The target was the ligand-binding domain of an AsnC/Lrp family transcription regulator from Candidatus Methanosuratincola. The site lay along a helix and its neighbouring loops, a polar surface bearing both acidic and basic side chains.

Target sequence: MIAFIMINTSAGAEEEVFNQLYKMEGVLEAHLVYGVYDILVKAEIEETKDKEKEDVVGRIRQIKKVQSTMTLVVLKSH

The binder was an antibody Fv with a heavy chain (HC) and a light chain (LC).

Starting design: VH: EVKLVESEGGLVQPGSSMKFSCTASGFTFRDHNMAWVRQVPGKGLEWVANIYAKSERTDYLDSLKSRFIISRDNAKNILYLQMSSLKSEDTATYYCARITDDLYFAYWGQGTTLTVSS VL: DIVMTQSQKFMSTSVGDRVSVTCKASQNIYEFLAWYQQKPGQSPKALIYSASNRASGVPDRFTGSGSGTDFTLTINNVQSEDLAYFCQQDFGTTITFGGGTKLEIK

This is the structural model for those sequences.
């Protein structure tokens, strides 16, 4: 299933975190944005029982200069 | 046991095409970013291309993007490199590799040698 | 492209020595640097990622340090099988490697 993750970084770290995020496994798109958040990520979230690694939201939160995230799980697309 | 095995290399003439495959085992192939890296005799290591697990993006060394195509078959656990309009400078050992979220090549195949010569 | 320079192509050393291999980036790459070892006839082996973290199974005689543009791989207790070392960055849109440093064991 698809989620959008809004990310705030430490001051001045936006490009550094962005360059890591768009290369991350499970990330479909990454965008540097203006506004309340610094980065918008579109990601695929797998609900398999037999995962060998953390889901993408957890891995984003482990990035040192990521200060906060907000996850919006897609209910319907058109 | 992560295992990456490249297909057999070869000797080809300039202007030819060649396709390498890499069979992956010991991990959930569809969940991982994959890459090709080549080692040019006398010049060292050169990154060729990345393919992402979930994104439809592919990234290439700029000088190669018009001639090389990276692709994957997640049902068969195979990574591919299609090479066209081959030049003598493409002579190298080609490695299949798994790249991690820590942005390094954690696993490498044994390598396969392409020679482009008249 | 971000150029990775290993200024010494060859370094003479002896078994048991402490050796430092250097790598310089043409721009700030923060900590997005890895080190590899390669023995003759073998594929590269990851030693260090994120500038200072040892990859799994790598002995603690290998240590990485530095950030920004200047990076060092320190090899303690050099052994006869220690041969070639490459740095690699993945900060930009392309991945680049240093030219490599070969140890010449005397």
């Amino acid at each position: 299933m698809i989620a959008f993750i809004m990310i705030n970084t430490s001051a001045g770290a936006e490009e550094e975190v962005f360059n890591q995020l768009y290369k991350m496994e499970g990330v479909l798109e990454a965008h540097l944005v203006y506004g309340v958040y610094d980065i918008l990520v579109k990601a695929e979230i797998e609900e398999t029982k037999d995962k060998e690694k953390e889901d993408v939201v957890g891995r984003i939160r482990q990035i040192k200069k990521v200060q906060s995230t907000m996850t919006l799980v897609v209910l319907k697309s058109h | 046991e992560v295992k990456l095995v490249e297909s057999e290399g070869g000797l080809v003439q300039p202007g030819s095409s060649m396709k390498f495959s890499c069979t992956a085992s010991g991990f959930t192939f569809r969940d991982h970013n994959m890459a090709w890296v080549r080692q040019v005799p006398g010049k060292g290591l050169e990154w060729v291309a990345n393919i992402y697990a979930k994104s439809e993006r592919t990234d290439y060394l700029d000088s190669l993007k018009s001639r090389f195509i990276i692709s994957r078959d997640n049902a068969k656990n195979i990574l591919y490199l299609q090479m066209s309009s081959l030049k003598s400078e493409d002579t190298a050992t080609y490695y299949c590799a798994r790249i991690t979220d820590d942005l390094y090549f954690a696993y490498w195949g044994q390598g396969t040698t392409l020679t482009v010569s008249s | 492209d971000i150029v990775m320079t290993q200024s010494q192509k060859f370094m003479s050393t002896s078994v048991g020595d402490r050796v430092s291999v250097t790598c310089k980036a043409s721009q700030n790459i923060y900590e997005f640097l890895a080190w590899y070892q390669q023995k003759p006839g073998q594929s590269p082996k990851a030693l260090i990622y994120s500038a200072s973290n040892r990859a799994s199974g790598v002995p603690d005689r290998f240590t990485g340090s530095g950030s920004g543009t200047d990076f060092t791989l320190t090899i303690n207790n050099v052994q006869s099988e220690d041969l070639a070392y490459f740095c690699q960055q993945d900060f930009g849109t392309t991945i680049t490697f240093g030219g490599g440093t070969k140890l010449e064991i005397k």

Numbering runs sequentially along each chain, not by an antibody scheme. Binder residues always carry HC or LC, and residues without a prefix belong to the target. All structures and outcomes here are computed predictions, untested by experiment.

At the start, the LC loops lay against helix residues E16, N19 and Q20, the HC loops reached E25 and R59, and both chains met at K23.

## Variant 1: HC D101K and LC Y30H

HC D101, in CDR-H3, formed a salt bridge with R59, lay against M24 and E25, and hydrogen-bonded to the E25 backbone. LC Y30, in CDR-L1, rested on E16. With lysine and histidine in their places, the variant was predicted to bind far more weakly than the starting design.

No reliable bound structure emerged. A lysine facing R59 would turn attraction into repulsion, which is a plausible cause, but the histidine may also have contributed.

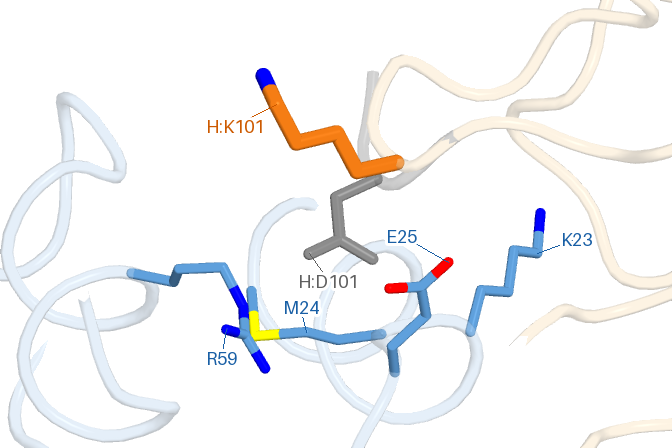
HC D101K near K23, M24, E25 and R59, with the old side chain gray, the new one orange and target residues blue. In every panel, a dashed line is a polar contact in that particular model; only those that persist from model to model count as bonds in the text.

## Variant 2: HC L103D and LC Y30L

HC L103, in CDR-H3, leaned on K23, and LC Y30 on E16. Together, the two mutations were expected to reduce affinity sharply.

Again the binder could not be placed with confidence. Aspartate might seem a natural partner for K23, but lysine also has a long hydrocarbon stem, which leucine can cover and aspartate cannot. The loss of the aromatic ring beside E16 was an equally possible cause.

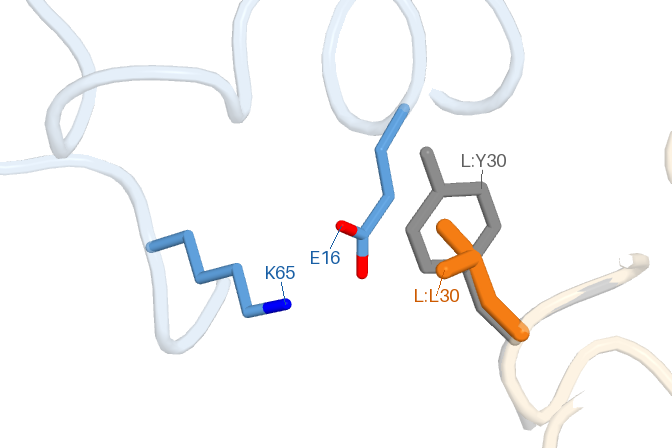
LC Y30L near E16 and K65, with the variant laid onto the earlier design's pose.

## Variant 3: LC F32N

The ring of LC F32, in CDR-L1, lay across E16 and Q20. Replacing it with a small, polar asparagine gave what was expected to be a much weaker binder.

The position of the Fv became uncertain. In this background, the interface may have depended on the broad surface that phenylalanine offered the helix.

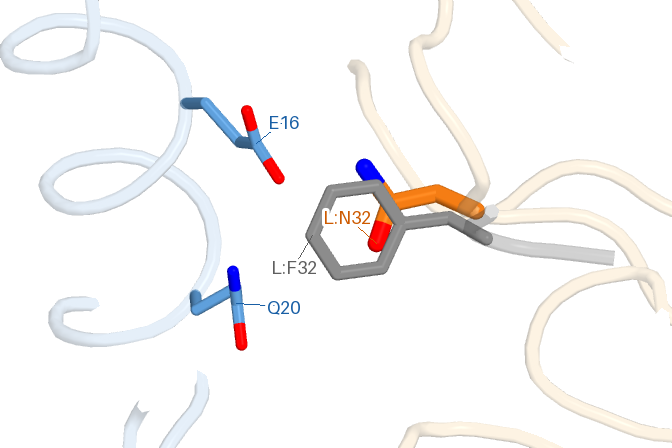
LC F32N beside E16 and Q20.

## Variant 4: LC G92Y

LC G92, in CDR-L3, hydrogen-bonded to K23 through its backbone. With tyrosine here, the design was predicted to bind much more weakly.

There was no dependable complex to inspect. Glycine permits a close approach and unusual backbone angles, so a bulky ring probably crowded the helix or distorted the loop. The starting design remained the best design so far.

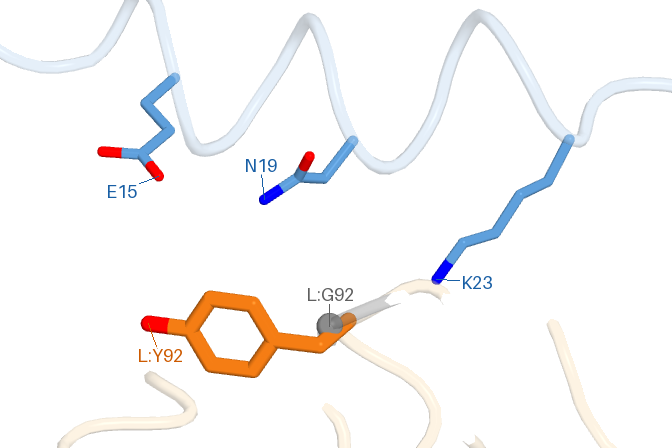
LC G92Y near E15, N19 and K23, with the variant laid onto the earlier design's pose.

## Variant 5: HC D102E

HC D102, in CDR-H3, had no consistent contact with the target. Lengthening it to glutamate, which preserves the charge, was expected to enhance affinity, and the mutation was carried forward.

The glutamate only grazed Q20. Nearby, the backbone of HC D101 gained a hydrogen bond to Q20 and LC F32 reached N19, while HC D101 stopped lying against the like-charged E25. The benefit may therefore have come from a resettling of the loop more than from the new side chain's own contact.

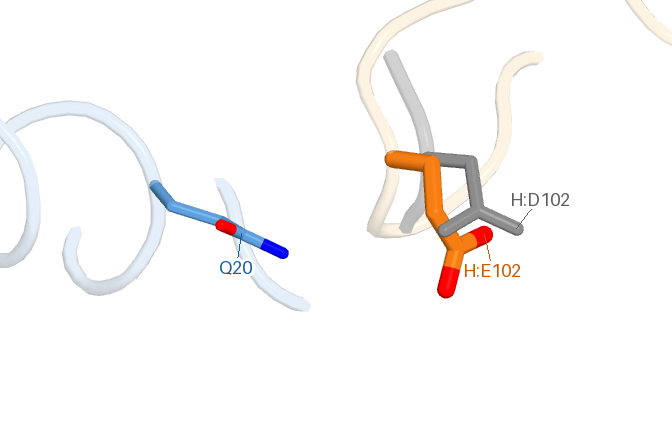
HC D102E beside Q20.

## Variant 6: LC F32H

LC F32 now covered E16, N19 and Q20. Histidine at this position was expected to reduce affinity greatly relative to the best design so far.

The variant had no well-defined binding mode. Histidine keeps a flat ring but is smaller and more polar. As with asparagine in variant 3, the loss of nonpolar surface seemed poorly tolerated with the rest of the interface as it then stood.

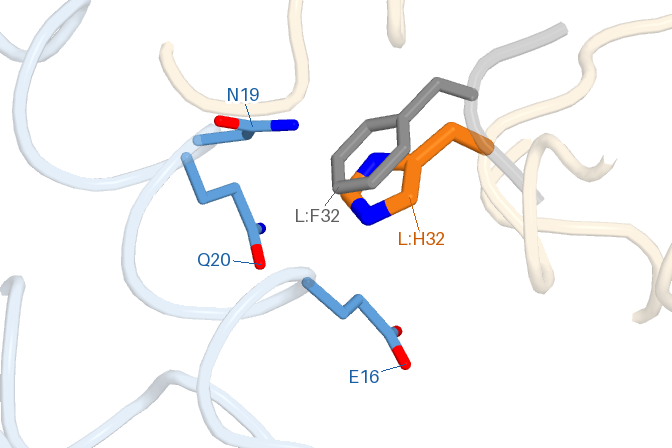
LC F32H beside E16, N19 and Q20.

## Variant 7: HC L103I

HC L103 sat against Q20 and K23. Exchanging it for its isomer, isoleucine, produced a design predicted to bind far more weakly.

No trustworthy placement was found. Isoleucine is about as hydrophobic as leucine but branches closer to the backbone, so shape was the likely problem. A substitution that is conservative in chemistry can still be disruptive in a snug space.

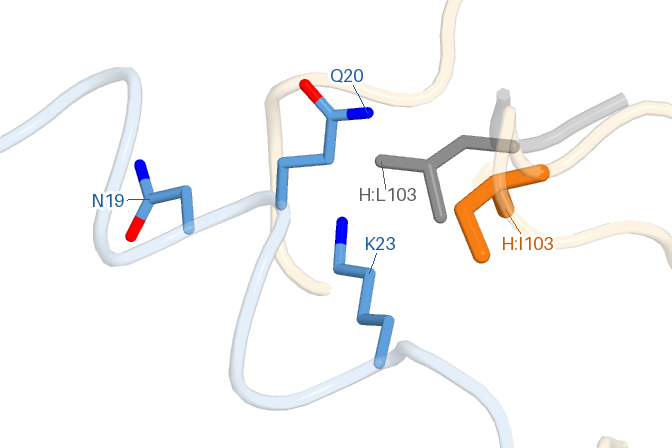
HC L103I near N19, Q20 and K23.

## Variant 8: HC I99K

HC I99, at the base of CDR-H3, made only glancing contact with E25. The lysine variant was expected to be a stronger binder, and it became the best design so far, retaining HC D102E.

The lysine merely brushed K23 and formed no salt bridge, so direct contacts did not explain the gain. A positive charge may have suited the wider acidic surroundings, or helped to organize a loop that carried HC D101 and HC E102.

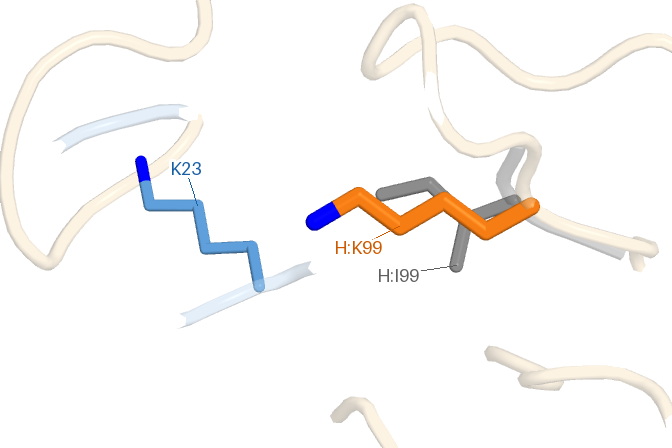
HC I99K near K23.

## Variant 9: HC H32R

HC H32, in CDR-H1, by now touched E25 and K53 only lightly. Arginine was expected to leave affinity about the same, and it was not kept.

The new side chain formed salt bridges with E25 and E52, but it also pressed against the positively charged K53. Attraction and repulsion may have roughly cancelled, a reminder that a salt bridge has to be judged together with its neighbours.

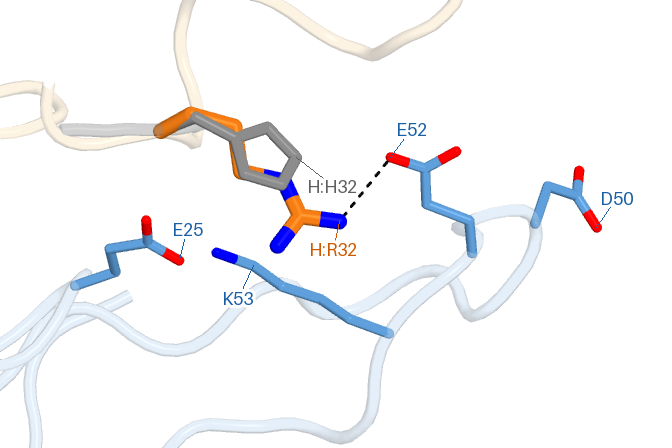
HC H32R among E25, D50, E52 and K53.

## Variant 10: HC D31R and LC F32N

HC D31, in CDR-H1, hydrogen-bonded to K53 through its backbone, while its carboxylate sat near the like charges of E25 and E46. LC F32 still covered E16, N19 and Q20. The double mutant was predicted to bind more tightly, and both mutations were carried forward.

HC R31 formed salt bridges with E25 and D50, lay along E46, D50 and K53, and hydrogen-bonded to the backbones of K53 and E54, although it also approached the positive R59. HC R30 gained a salt bridge with E46, and HC K54 switched from E46 to E44. LC N32 only skimmed E16 and N19, and LC E31 came near the like-charged E16.

Reversing a charge beside an acidic patch was the likeliest source of the gain, though neither mutation was tried alone in this background. LC F32N had been very costly in variant 3, so the intervening HC mutations or the new arginine may have made the ring dispensable.

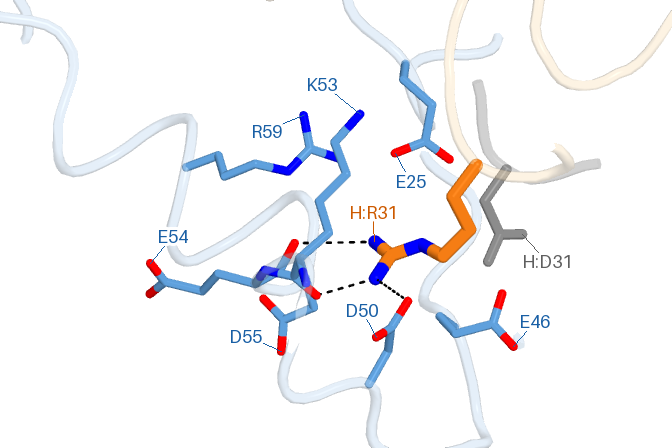
HC D31R among E25, E46, D50, K53, E54, D55 and R59.

## Variant 11: HC R31D and HC H32R

HC R31 held the network around E25, D50 and K53, while HC H32 hydrogen-bonded to E52 and rested on K53. Restoring the aspartate and moving the arginine one position along was expected to reduce affinity.

HC D31 kept the backbone bond to K53 but again faced E46, and HC R30 lost its salt bridge there. HC R32 paired with E25 while lying against K53. New hydrogen bonds to E25 from HC N33 and HC D101 apparently did not compensate. Since HC H32R had been neutral earlier, the loss of HC R31 was the more probable cause.

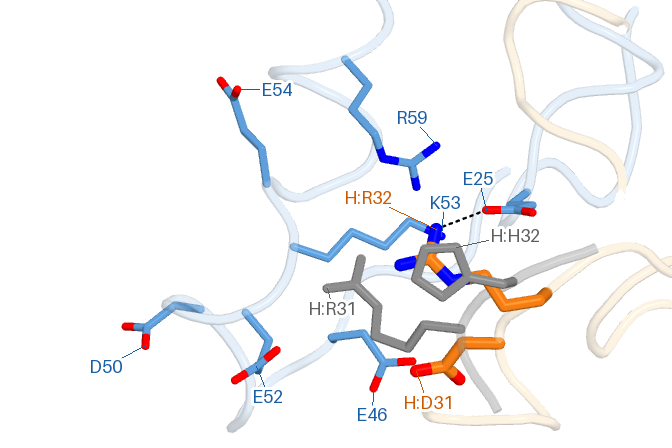
HC R31D and HC H32R near E25, E46, D50, E52, K53, E54 and R59.

## Variant 12: HC T28N

HC T28, in CDR-H1, was in marginal contact with D50 and E52. With asparagine, the design was predicted to bind about as tightly as the best design so far, which stayed unchanged.

HC N28 hydrogen-bonded to D50 and, through its backbone, to E52, and HC R31 added a salt bridge with E46. At the edge of an interface, such bonds may do little more than replace bonds to water.

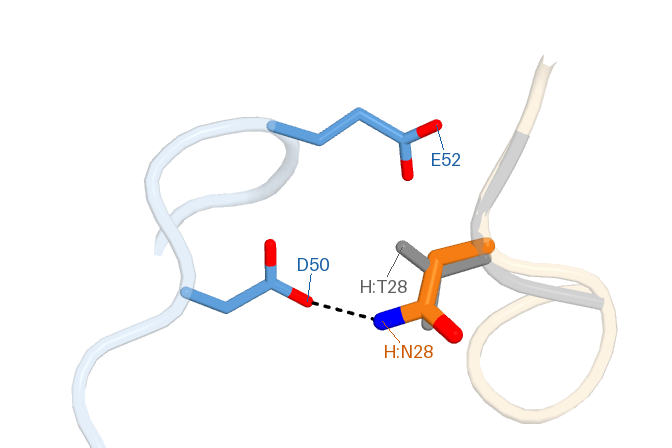
HC T28N beside D50 and E52.

## Variant 13: LC Y30F

LC Y30 still rested on E16. Removing its hydroxyl group was expected to make no appreciable difference to affinity, and tyrosine was retained.

Phenylalanine kept the contact with E16. LC F91 gained contact with E15, while LC G92 lost a backbone hydrogen bond to Y22. The hydroxyl thus appeared unnecessary. Whether the ring was needed remained open, because histidine and leucine had been tried only alongside other mutations.

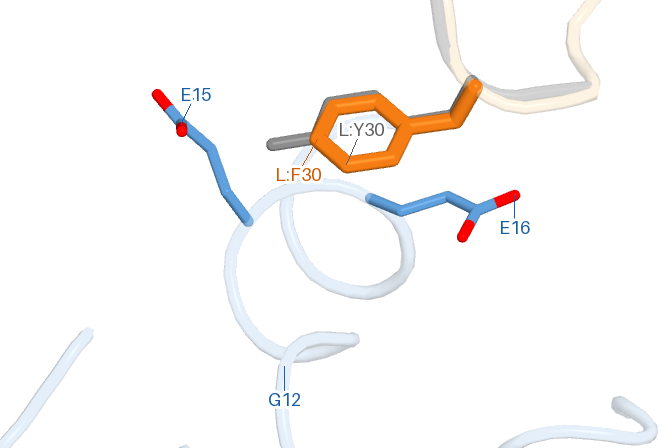
LC Y30F near G12, E15 and E16.

## Variant 14: HC F27N and HC T28H

In CDR-H1, HC F27 just reached E52, and HC T28 grazed D50 and E52. The variant carrying both mutations was expected to be a far weaker binder.

HC H28 lay against E52 and hydrogen-bonded to it, whereas HC N27 made no lasting contact. HC R31 lost its salt bridge with E25 and its bonds to the backbones of K53 and E54. A phenylalanine at this position commonly supports CDR-H1 from within, so removing it may have displaced the arginine, although the histidine could not be ruled out.

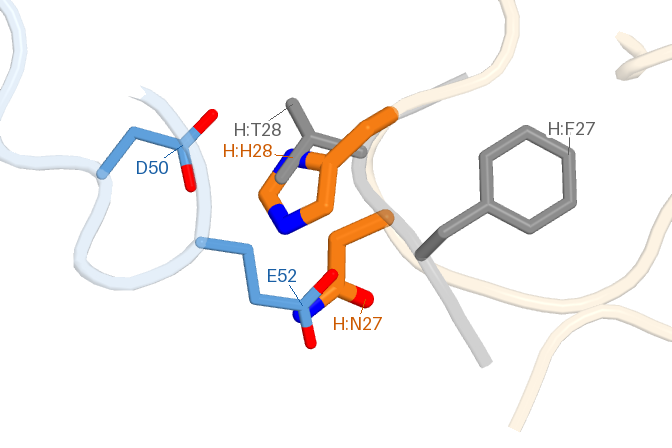
HC T28H and HC F27N near D50 and E52.

## Variant 15: HC E102N and LC F91S

HC E102 lightly touched Q20, and LC F91, in CDR-L3, lay against N19. Changing them to asparagine and serine was expected to reduce affinity substantially.

HC N102 still grazed Q20. LC S91 made a backbone hydrogen bond to N19, but the ring's contact was gone, as was the bond from LC G92 to N19. Farther away, HC R31 exchanged its salt bridge with D50 for one with E46, which HC K54 also engaged. Poorer coverage of the helix, loss of the CDR-H3 charge, or both may have been responsible.

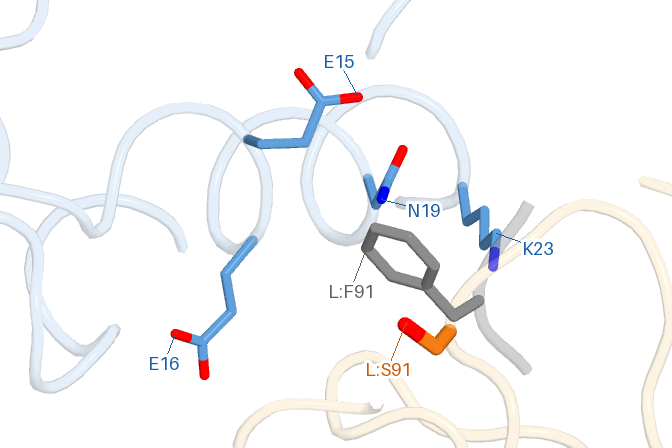
LC F91S near E15, E16, N19 and K23.

## The resulting design

The best design overall was variant 10, carrying HC D31R, HC I99K, HC D102E and LC F32N. It was predicted to bind far more tightly than the starting design, with a confidently modelled interface.

Final design: VH: EVKLVESEGGLVQPGSSMKFSCTASGFTFRRHNMAWVRQVPGKGLEWVANIYAKSERTDYLDSLKSRFIISRDNAKNILYLQMSSLKSEDTATYYCARKTDELYFAYWGQGTTLTVSS VL: DIVMTQSQKFMSTSVGDRVSVTCKASQNIYENLAWYQQKPGQSPKALIYSASNRASGVPDRFTGSGSGTDFTLTINNVQSEDLAYFCQQDFGTTITFGGGTKLEIK

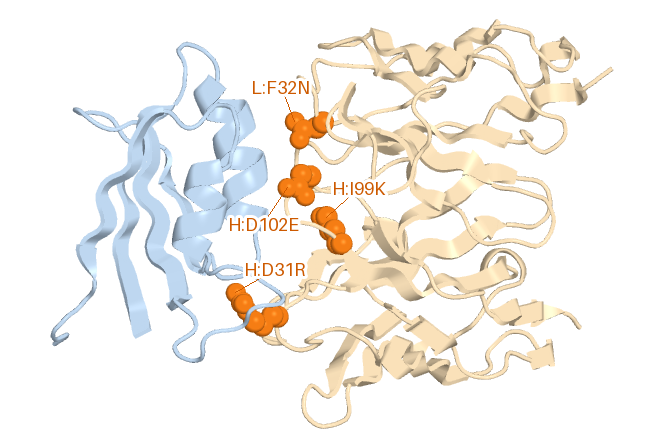
The whole final complex, with the target pale blue, the binder pale orange and side chains that differ from the start shown as orange spheres.

## What this target wants from a binder

Along the helix, the predictions favored a close fit around K23: leucine at HC 103, glycine at LC 92, a salt bridge from LC D90, and contacts from HC N33 and HC Y52. Aromatic residues at LC 30 and LC 91 covered E16 and N19, with either tyrosine or phenylalanine serving at LC 30. Phenylalanine at LC 32 mattered early, and asparagine was accepted only in a later background.

At the acidic patch of E25, E44, E46 and D50, they favored positive side chains, especially arginine at HC 31, supported by HC R30 and HC K54. In CDR-H3 they favored aspartate at HC 101 opposite R59, along with lysine at HC 99 and glutamate at HC 102, both of which seemed to act indirectly.

The changes to avoid, by these predictions, were bulk at LC 92 and early branching at HC 103. Less certainly, since they came paired with other mutations, so were an acid at HC 31 or HC 103, a base at HC 101, and loss of the rings at HC 27 or LC 91. Extra polar contacts from HC 28 or HC 32 brought no predicted gain by themselves.